# Side-chain replacements in a minibinder against a Flavobacteriaceae protein

The target was a putative hydrolase or acyltransferase of the alpha/beta superfamily, from Flavobacteriaceae.

Target sequence: MKHTKVAGTAFGTIIFIHGNSSSSKIFKETLTYSEIKNTKIAVDLPGHGTSRNDFKGEPDFSAKSYQQQLISFIEKIDDEILLVGNSMGGHLALEIAPKIKRLKGLVIFGTPPVKKPINFEEAFVVVPALQTFFTENPTDVEIAEAAKLAVHNVAHAEQITVDFKNTHPKVRNAIAFDLMNDNLVDEAALFVSLNIKKFIISGNQDPTVNHNYLKKLCEQCGESCTFISIENCGHFPSLEQPTEFNKAIAKIANQVF

Starting binder sequence: SKEIKKKFKKLLAKFGFFNFAALIIFIRKELKKQGRKDFNKDITFEEIKELYKEFAKEYKDFGKRMNEEDVKIFYDFLKLINQ

Structure prediction before any mutation:
């Protein structure tokens, strides 16, 4: 699994996991943020970014395959771990959390933990442009429109478009199939039951998530969950509001390590 | 099995995730009206065909339409995942 690593001076390693049709590039500002003293690792999941062609034979972009590769990668790190996941990356981080022996905390952003049976309207906001993120080969116009909708300031849409176009088309159908095949666990129950500190970072203008659902879920966790809202911010807080996002990650790292 | 899932993956790519999500929501609502809260082993192919016909009338923005063979693939997939 290809990745970018910035060695820290403090104990604890923070693993950043991007979402569907994204890349480690959404964490570029976070990786260079000096007030995070911990080691920082941003992965490129198979089919994405520098890992676009990182597979043998027929590609397996299933959630199960991603989870196994993430667990294998993290097991080789001799340190305490904080997982930070965006969107699909947050779902992956949550579902592997019970298998990460030295996990100290979980941060999700742009990720509504799903219940079983999956009710797509409960956890997600159905926006027509979101269909693009589940389409193998959308048009350039559809990609540009989806990217603009995902961010609060359209100046950030170009990075989303570039990463989307660099993603292997079969990734998006694999994600769609996992959702239809009910391959995910009861993520809402898991999130509440995990015996670690949990953090939800929410872009206030994120068009993809039900914000009240996220607040209620965090309330169910009591003192083990902290809800952090970021203004003027859509689906990609690390890209769109790096100062506020990076300050939040620094504070979280100081709390969990 | 693997063959049913492979056929449905192709169908999913062809008709789109949101269209199937909306169809599943519609079917669940109609089953709930009948006092049947979940997909289960007793739903028949004829029932799914009729529910799809009603869905297609209501959701006219469903760009591509499934033929009977496509609906059978969807039915077989639903039966597989709700065993």
């Amino acid at each position: 699994m290809k990745h970018t690593k910035v060695a820290g001076t403090a104990f604890g390693t923070i693993i950043f996991i991007h979402g569907n049709s994204s890349s480690s590039k959404i964490f570029k500002e976070t990786l260079t943020y000096s007030e995070i003293k911990n080691t920082k690792i941003a992965v490129d999941l198979p089919g994405h970014g520098t890992s676009r062609n990182d597979f043998k034979g027929e590609p397996d972009f299933s959630a199960k395959s991603y989870q196994q590769q993430l667990i294998s990668f993290i097991e080789k790190i001799d340190d305490e771990i904080l997982l930070v996941g965006n969107s699909m990356g947050g779902h992956l981080a949550l579902e592997i959390a019970p298998k990460i022996k030295r996990l100290k905390g979980l941060v999700i952003f742009g990720t509504p933990p799903v219940k079983k049976p999956i009710n797509f309207e409960e956890a997600f906001v159905v926006v027509p442009a979101l269909q693009t993120f589940f389409t193998e080969n959308p048009t350039d116009v559809e990609i540009a429109e989806a990217a603009k909708l995902a961010v609060h300031n359209v100046a950030h849409a170009e990075q989303i478009t570039v990463d989307f176009k660099n993603t292997h088309p079969k990734v998006r159908n694999a994600i769609a199939f996992d959702l239809m095949n009910d391959n995910l666990v009861d993520e809402a129950a898991l999130f509440v039951s995990l015996n670690i500190k949990k953090f939800i970072i929410s872009g206030n203008q994120d068009p993809t998530v039900n914000h009240n659902y996220l607040k209620k879920l965090c309330e169910q966790c009591g003192e083990s969950c902290t809800f952090i809202s970021i203004e003027n911010c859509g689906h990609f807080p690390s890209l769109e509001q790096p100062t506020e996002f990076n300050k939040a990650i620094a504070k979280i790292a100081n709390q969990v390590f | 099995s693997k063959e049913i899932k492979k056929k449905f993956k192709k169908l999913l790519a062809k008709f789109g995730f949101f269209n199937f999500a909306a169809l599943i929501i519609f079917i669940r609502k109609e089953l709930k009206k009948q006092g049947r809260k979940d997909f289960n082993k007793d739903i028949t192919f004829e029932e799914i065909k009729e529910l799809y016909k009603e869905f297609a009338k209501e959701y006219k923005d469903f760009g591509k339409r499934m033929n009977e063979e496509d609906v059978k693939i969807f039915y077989d997939f639903l039966k597989l995942i709700n065993q």

All structures and binding effects described here were computed rather than measured.

## K9->F, G16->Q and F77->H

In the starting binder, the first baseline, K9 lay against target F177 and made a backbone hydrogen bond to N173. Binder G16 grazed target Q131, and binder F77 covered target F177, M180 and N181.

The mutant was predicted to destabilize the complex greatly. H77 hydrogen-bonded to the target's M180 backbone but left F177, and binder positions 9 and 13 lost their bonds to target N173. Either loss may have outweighed the new bond.

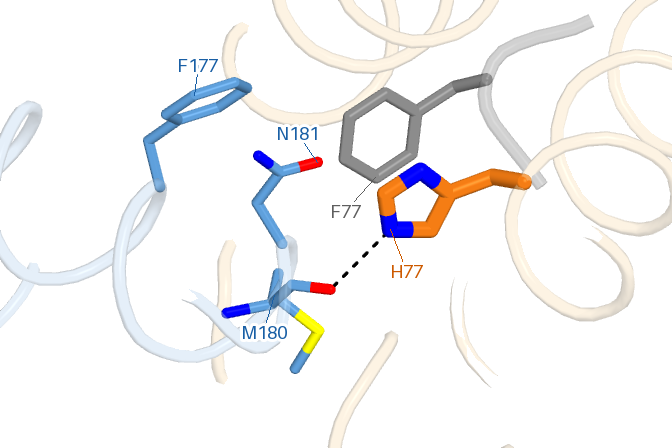
F77->H beside target F177, M180 and N181, with the old side chain gray, the new one orange and target residues blue. Throughout, dashed lines are the polar contacts of just the one model drawn; the text counts only contacts that most of the models share.

## F8->Q and I24->L

Binder F8 rested on target F177 and M180, and binder I24 also met that methionine. The calculation strongly disfavored the replacements and found no reliable binding arrangement. Polar glutamine probably suited this hydrophobic surface poorly, although its effect could not be separated from leucine's.

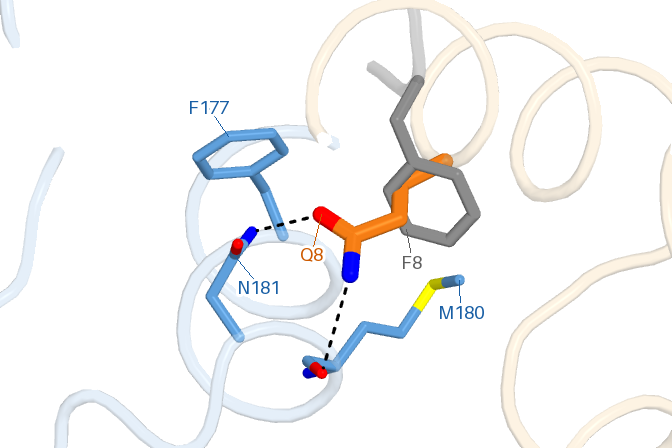
F8->Q beside target F177, M180 and N181.

## F17->L and A21->M

In the binder's second helix, F17 contacted target F120, F134, A176, L179 and M180, while A21 touched target F120.

The pair gave a predicted gain and became the baseline. L17 retained target F134, A176 and M180, and M21 lay against target F120. A smaller residue at 17 and a longer one a helical turn away may have shared the space better.

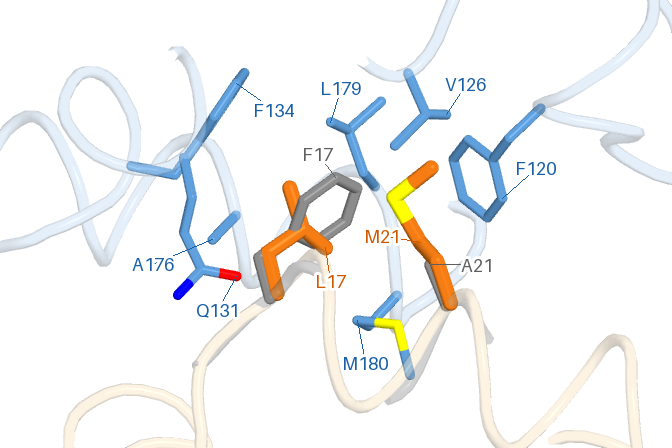
F17->L and A21->M among target F120, F134, A176 and M180.

## G16->N, L17->H and I25->Y

Binder G16 skirted target Q131, L17 sat against target F134, A176 and M180, and I25 met target E121. This mutant was computed to be highly unfavorable, and its placement was uncertain. Burying polar histidine among nonpolar side chains was one plausible cause.

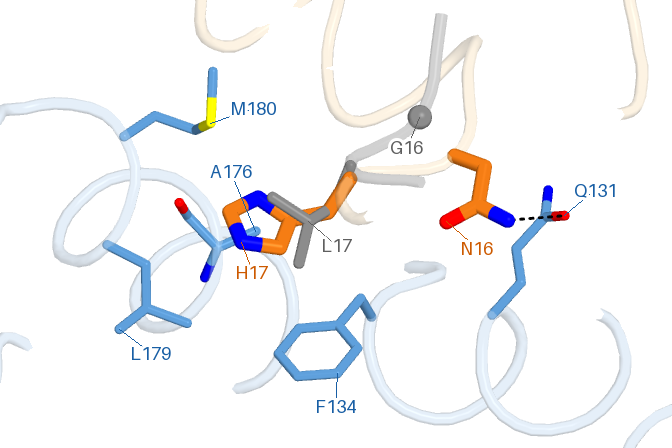
L17->H and G16->N near target Q131, F134, A176 and M180.

## L17->W and M21->F

Aromatic rings replaced binder L17, which touched target F134, A176 and M180, and binder M21, which touched target F120. A large predicted loss followed, without a dependable model of the complex. Both new residues were hydrophobic, so their combined bulk or shape was the likelier problem.

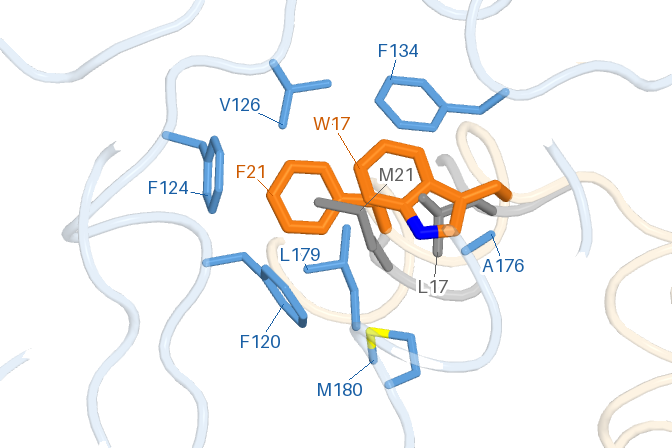
L17->W and M21->F near target F120, F134 and M180.

## A13->H and M21->L

Binder A13 made a backbone hydrogen bond to target N173, and M21 leaned on target F120. The mutant was strongly disfavored by the calculation. H13 met target E136 instead of bonding to N173, while L21 still reached target F120. The missing bond or leucine's shorter, branched shape could have been responsible.

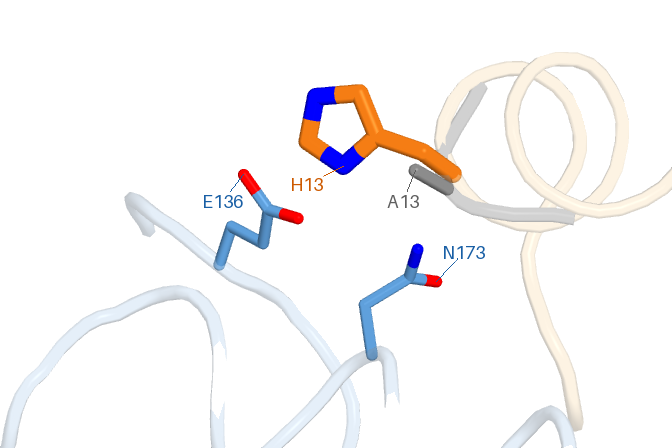
A13->H beside target E136 and N173.

## A13->L, L17->G and I25->W

In the baseline, A13 bonded to target N173, L17 contacted target F134, A176 and M180, and I25 touched target E121. These replacements were predicted to destabilize the complex severely, and no clear arrangement emerged. Glycine removed a hydrophobic side chain and tends to weaken helices, making it a likely contributor.

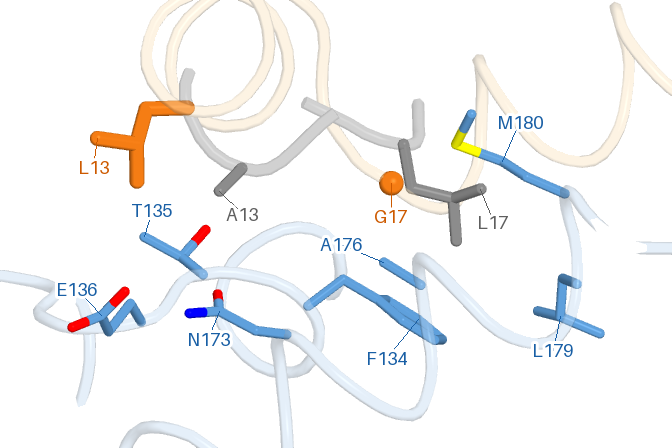
L17->G and A13->L near target F134, N173, A176 and M180.

## F8->I and L17->Y

Binder F8 and L17 shared target M180, with F8 also on target F177 and L17 on target F134 and A176. The predicted loss was large, and the binder could not be placed reliably. Tyrosine may have buried an unpaired hydroxyl, while isoleucine offered less surface than the ring it replaced.

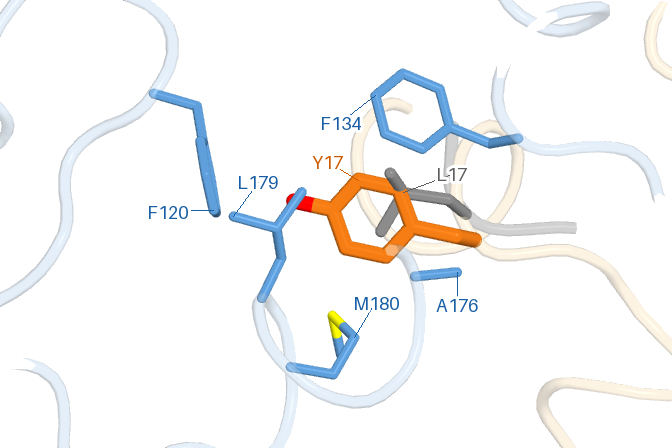
L17->Y among target F120, F134, A176, L179 and M180.

## L12->N and R28->Q

Binder L12 nestled against target A176, F177 and M180, whereas R28 only brushed target I118. The mutant was computed to be very unfavorable.

N12 and Q28 made only glancing contacts, and binder K5 and F77 lost target F177. New contacts at binder positions 13 and 17 did not compensate, suggesting that L12 had supported the surrounding hydrophobic packing.

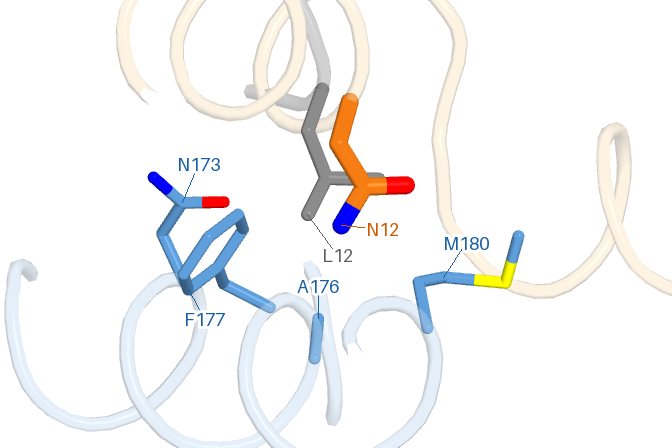
L12->N beside target N173, A176, F177 and M180.

## F8->R, F20->R and F77->M

All these binder phenylalanines touched target M180. F8 and F77 also met target F177, and F77 reached target N181. The calculation heavily disfavored the mutant and left its docking unresolved. Bringing charged arginines onto a nonpolar patch probably carried a high cost in lost hydration.

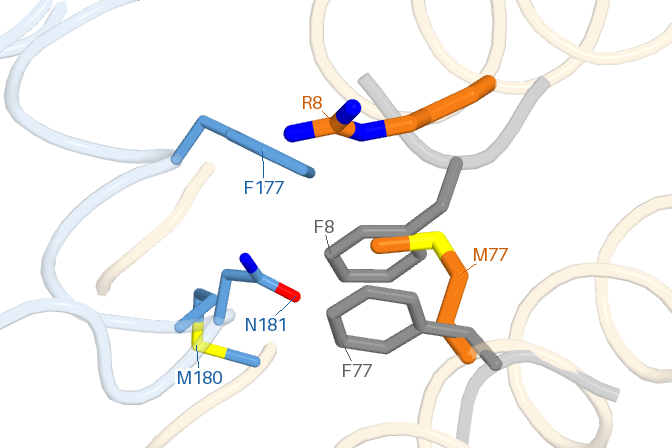
F8->R and F77->M, laid onto the baseline's pose, beside target F177, M180 and N181.

## F18->N and I27->L

Binder F18 spanned target V126, V127, L130, Q131 and F134, while I27 had no persistent partner on the target. The result was a predicted loss. N18 hydrogen-bonded to target Q131 but touched none of the others, so a polar bond apparently could not replace broad nonpolar coverage.

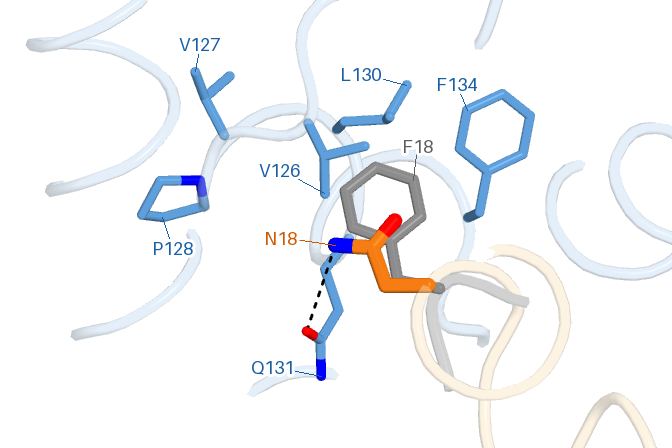
F18->N beside target V126, V127, L130, Q131 and F134.

## A13->K, F18->M and I81->K

Binder A13 bonded to target N173, F18 covered target V126, V127, L130, Q131 and F134, and I81 grazed target M180 and N181. This mutant was predicted to stabilize the complex and became the baseline.

K13 lay against target E136 and N173, M18 kept the phenylalanine's partners, and K81 settled on target N181. Binder L17 gained target L179 and a backbone hydrogen bond to Q131, while binder M21 reached target V126. Flexible methionine may have let the helix seat more closely, and lysine may have suited the polar rim, but no replacement was tested alone.

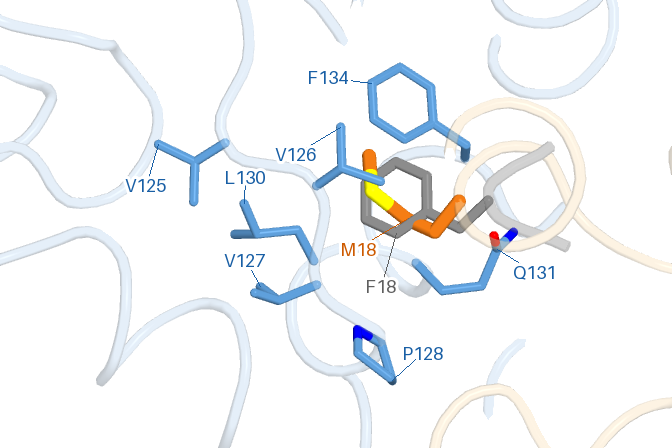
F18->M beside target V126, V127, L130, Q131 and F134.

## N19->T and G63->K

Binder N19 scarcely reached target Q131, and loop residue G63 made no lasting target contact. The mutant was computed to be about neutral and was not retained. The new residues stayed equally peripheral, and the loss of contacts from binder M18 to target V127 and binder I25 to target V126 apparently mattered little.

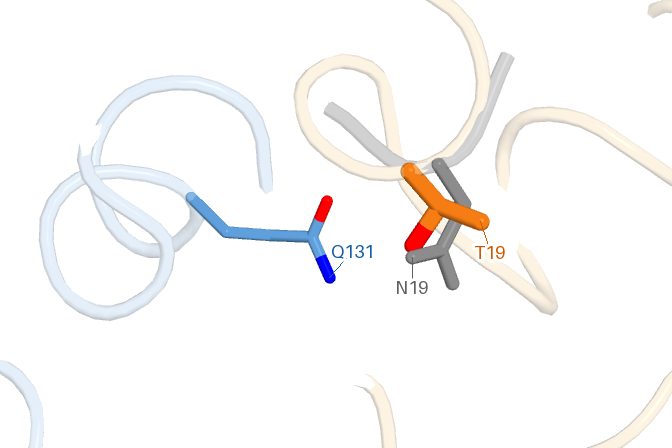
N19->T beside target Q131.

## K29->R and F62->Y

Binder K29 had no regular target partner, while loop residue F62 rested on target V126, V127 and P128. Predicted stability was essentially unchanged, so the baseline stood.

R29 formed a salt bridge with target E121, Y62 hydrogen-bonded to the target's V126 backbone, and binder R28 bonded to target N119. These polar interactions may merely have replaced similar ones with water.

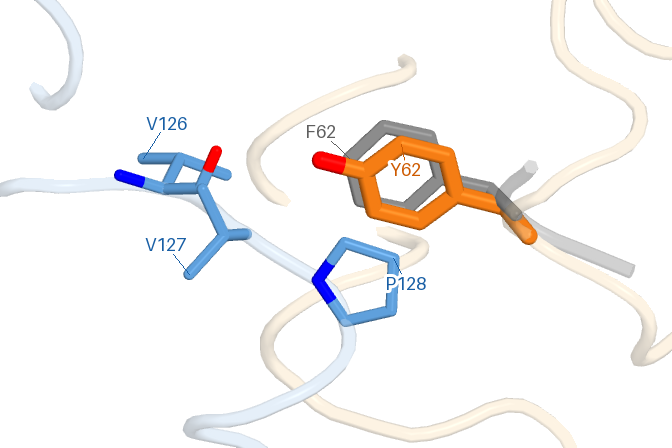
F62->Y beside target V126, V127 and P128.

## K9->V and I25->R

Binder K9 touched target F177 and bonded through the backbone to N173. Binder I25 contacted target F120, E121 and V126. Replacing both brought a large predicted loss.

R25 formed a salt bridge with target E121 but left F120 and V126. V9 lost the bond to target N173, and binder M18 lost target V126 and V127. The charge pair seemingly could not repay these losses.

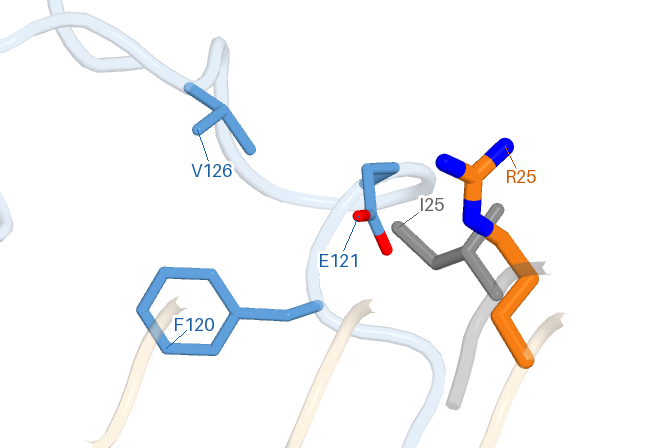
I25->R beside target F120, E121 and V126.

## I24->M and F77->Q

Binder I24 met target F120 and M180, and F77 covered target F177, M180 and N181. The pair was strongly disfavored by the calculation. M24 only skimmed target M180, and Q77 was left with a hydrogen bond to target N181. Reduced hydrophobic packing at both positions was the probable cause.

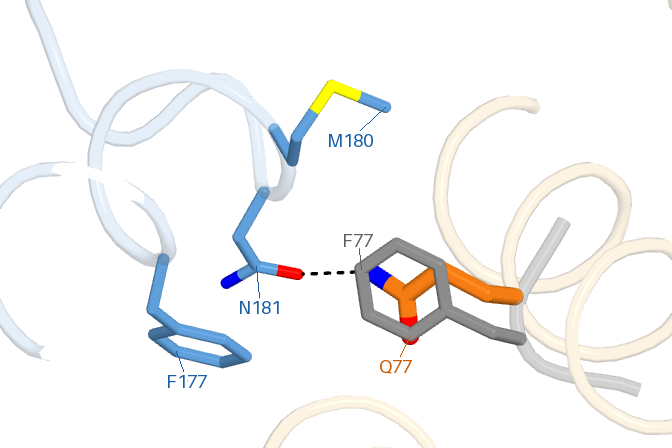
F77->Q beside target F177, M180 and N181.

## F8->M and G16->A

Binder F8 lay on target F177 and M180, while G16, in the loop before the second helix, grazed target Q131. The mutant was predicted to destabilize the complex greatly.

M8 kept the same partners, A16 pressed against target Q131, and binder M18 and M21 exchanged some contacts for others. The contacts did not readily explain so large a loss, though ring shape or glycine's backbone freedom may have mattered.

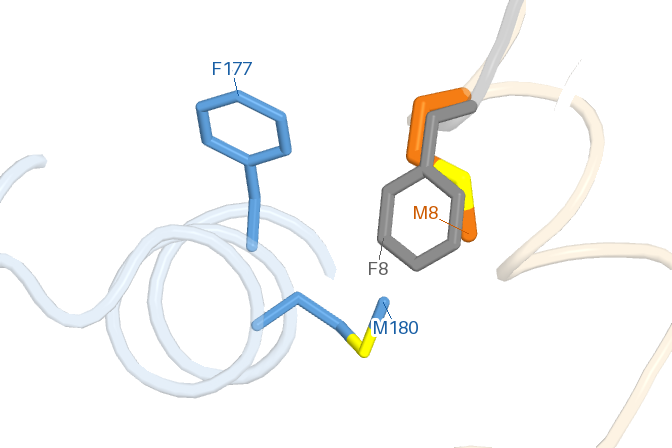
F8->M beside target F177 and M180.

## The design with A13->K, F17->L, F18->M, A21->M and I81->K

The best design carried these five replacements. It showed a large predicted gain over the start, and its interface was modelled with confidence.

Final binder sequence: SKEIKKKFKKLLKKFGLMNFMALIIFIRKELKKQGRKDFNKDITFEEIKELYKEFAKEYKDFGKRMNEEDVKIFYDFLKLKNQ

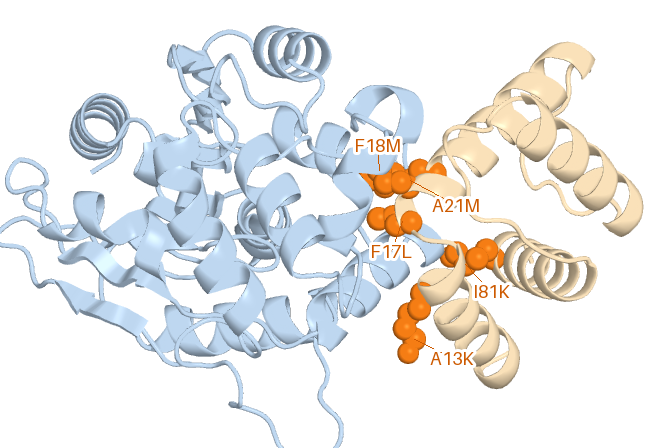
The final complex, with the target pale blue, the binder pale orange and side chains that differ from the start as orange spheres.

The predictions favored hydrophobic coverage of two adjoining target surfaces. Binder F8, L12, F20, I24 and F77 gathered around the target's F177 and M180 patch, while binder L17, M18, M21 and I25 covered the region of target F120, V126 and F134. Leucine at 17 with flexible methionines at 18 and 21 was the preferred combination, accompanied by lysines at 13 and 81 beside polar target residues.

The calculations disfavored mutants that put polar or charged residues at these hydrophobic positions, or tryptophan, tyrosine or glycine at 17. Mutants replacing binder K9 or G16 also fared poorly. Because replacements always came in groups, each positional preference remained an inference. The most consistent pattern was that new hydrogen bonds and salt bridges gave no predicted benefit when they came at the expense of nonpolar packing.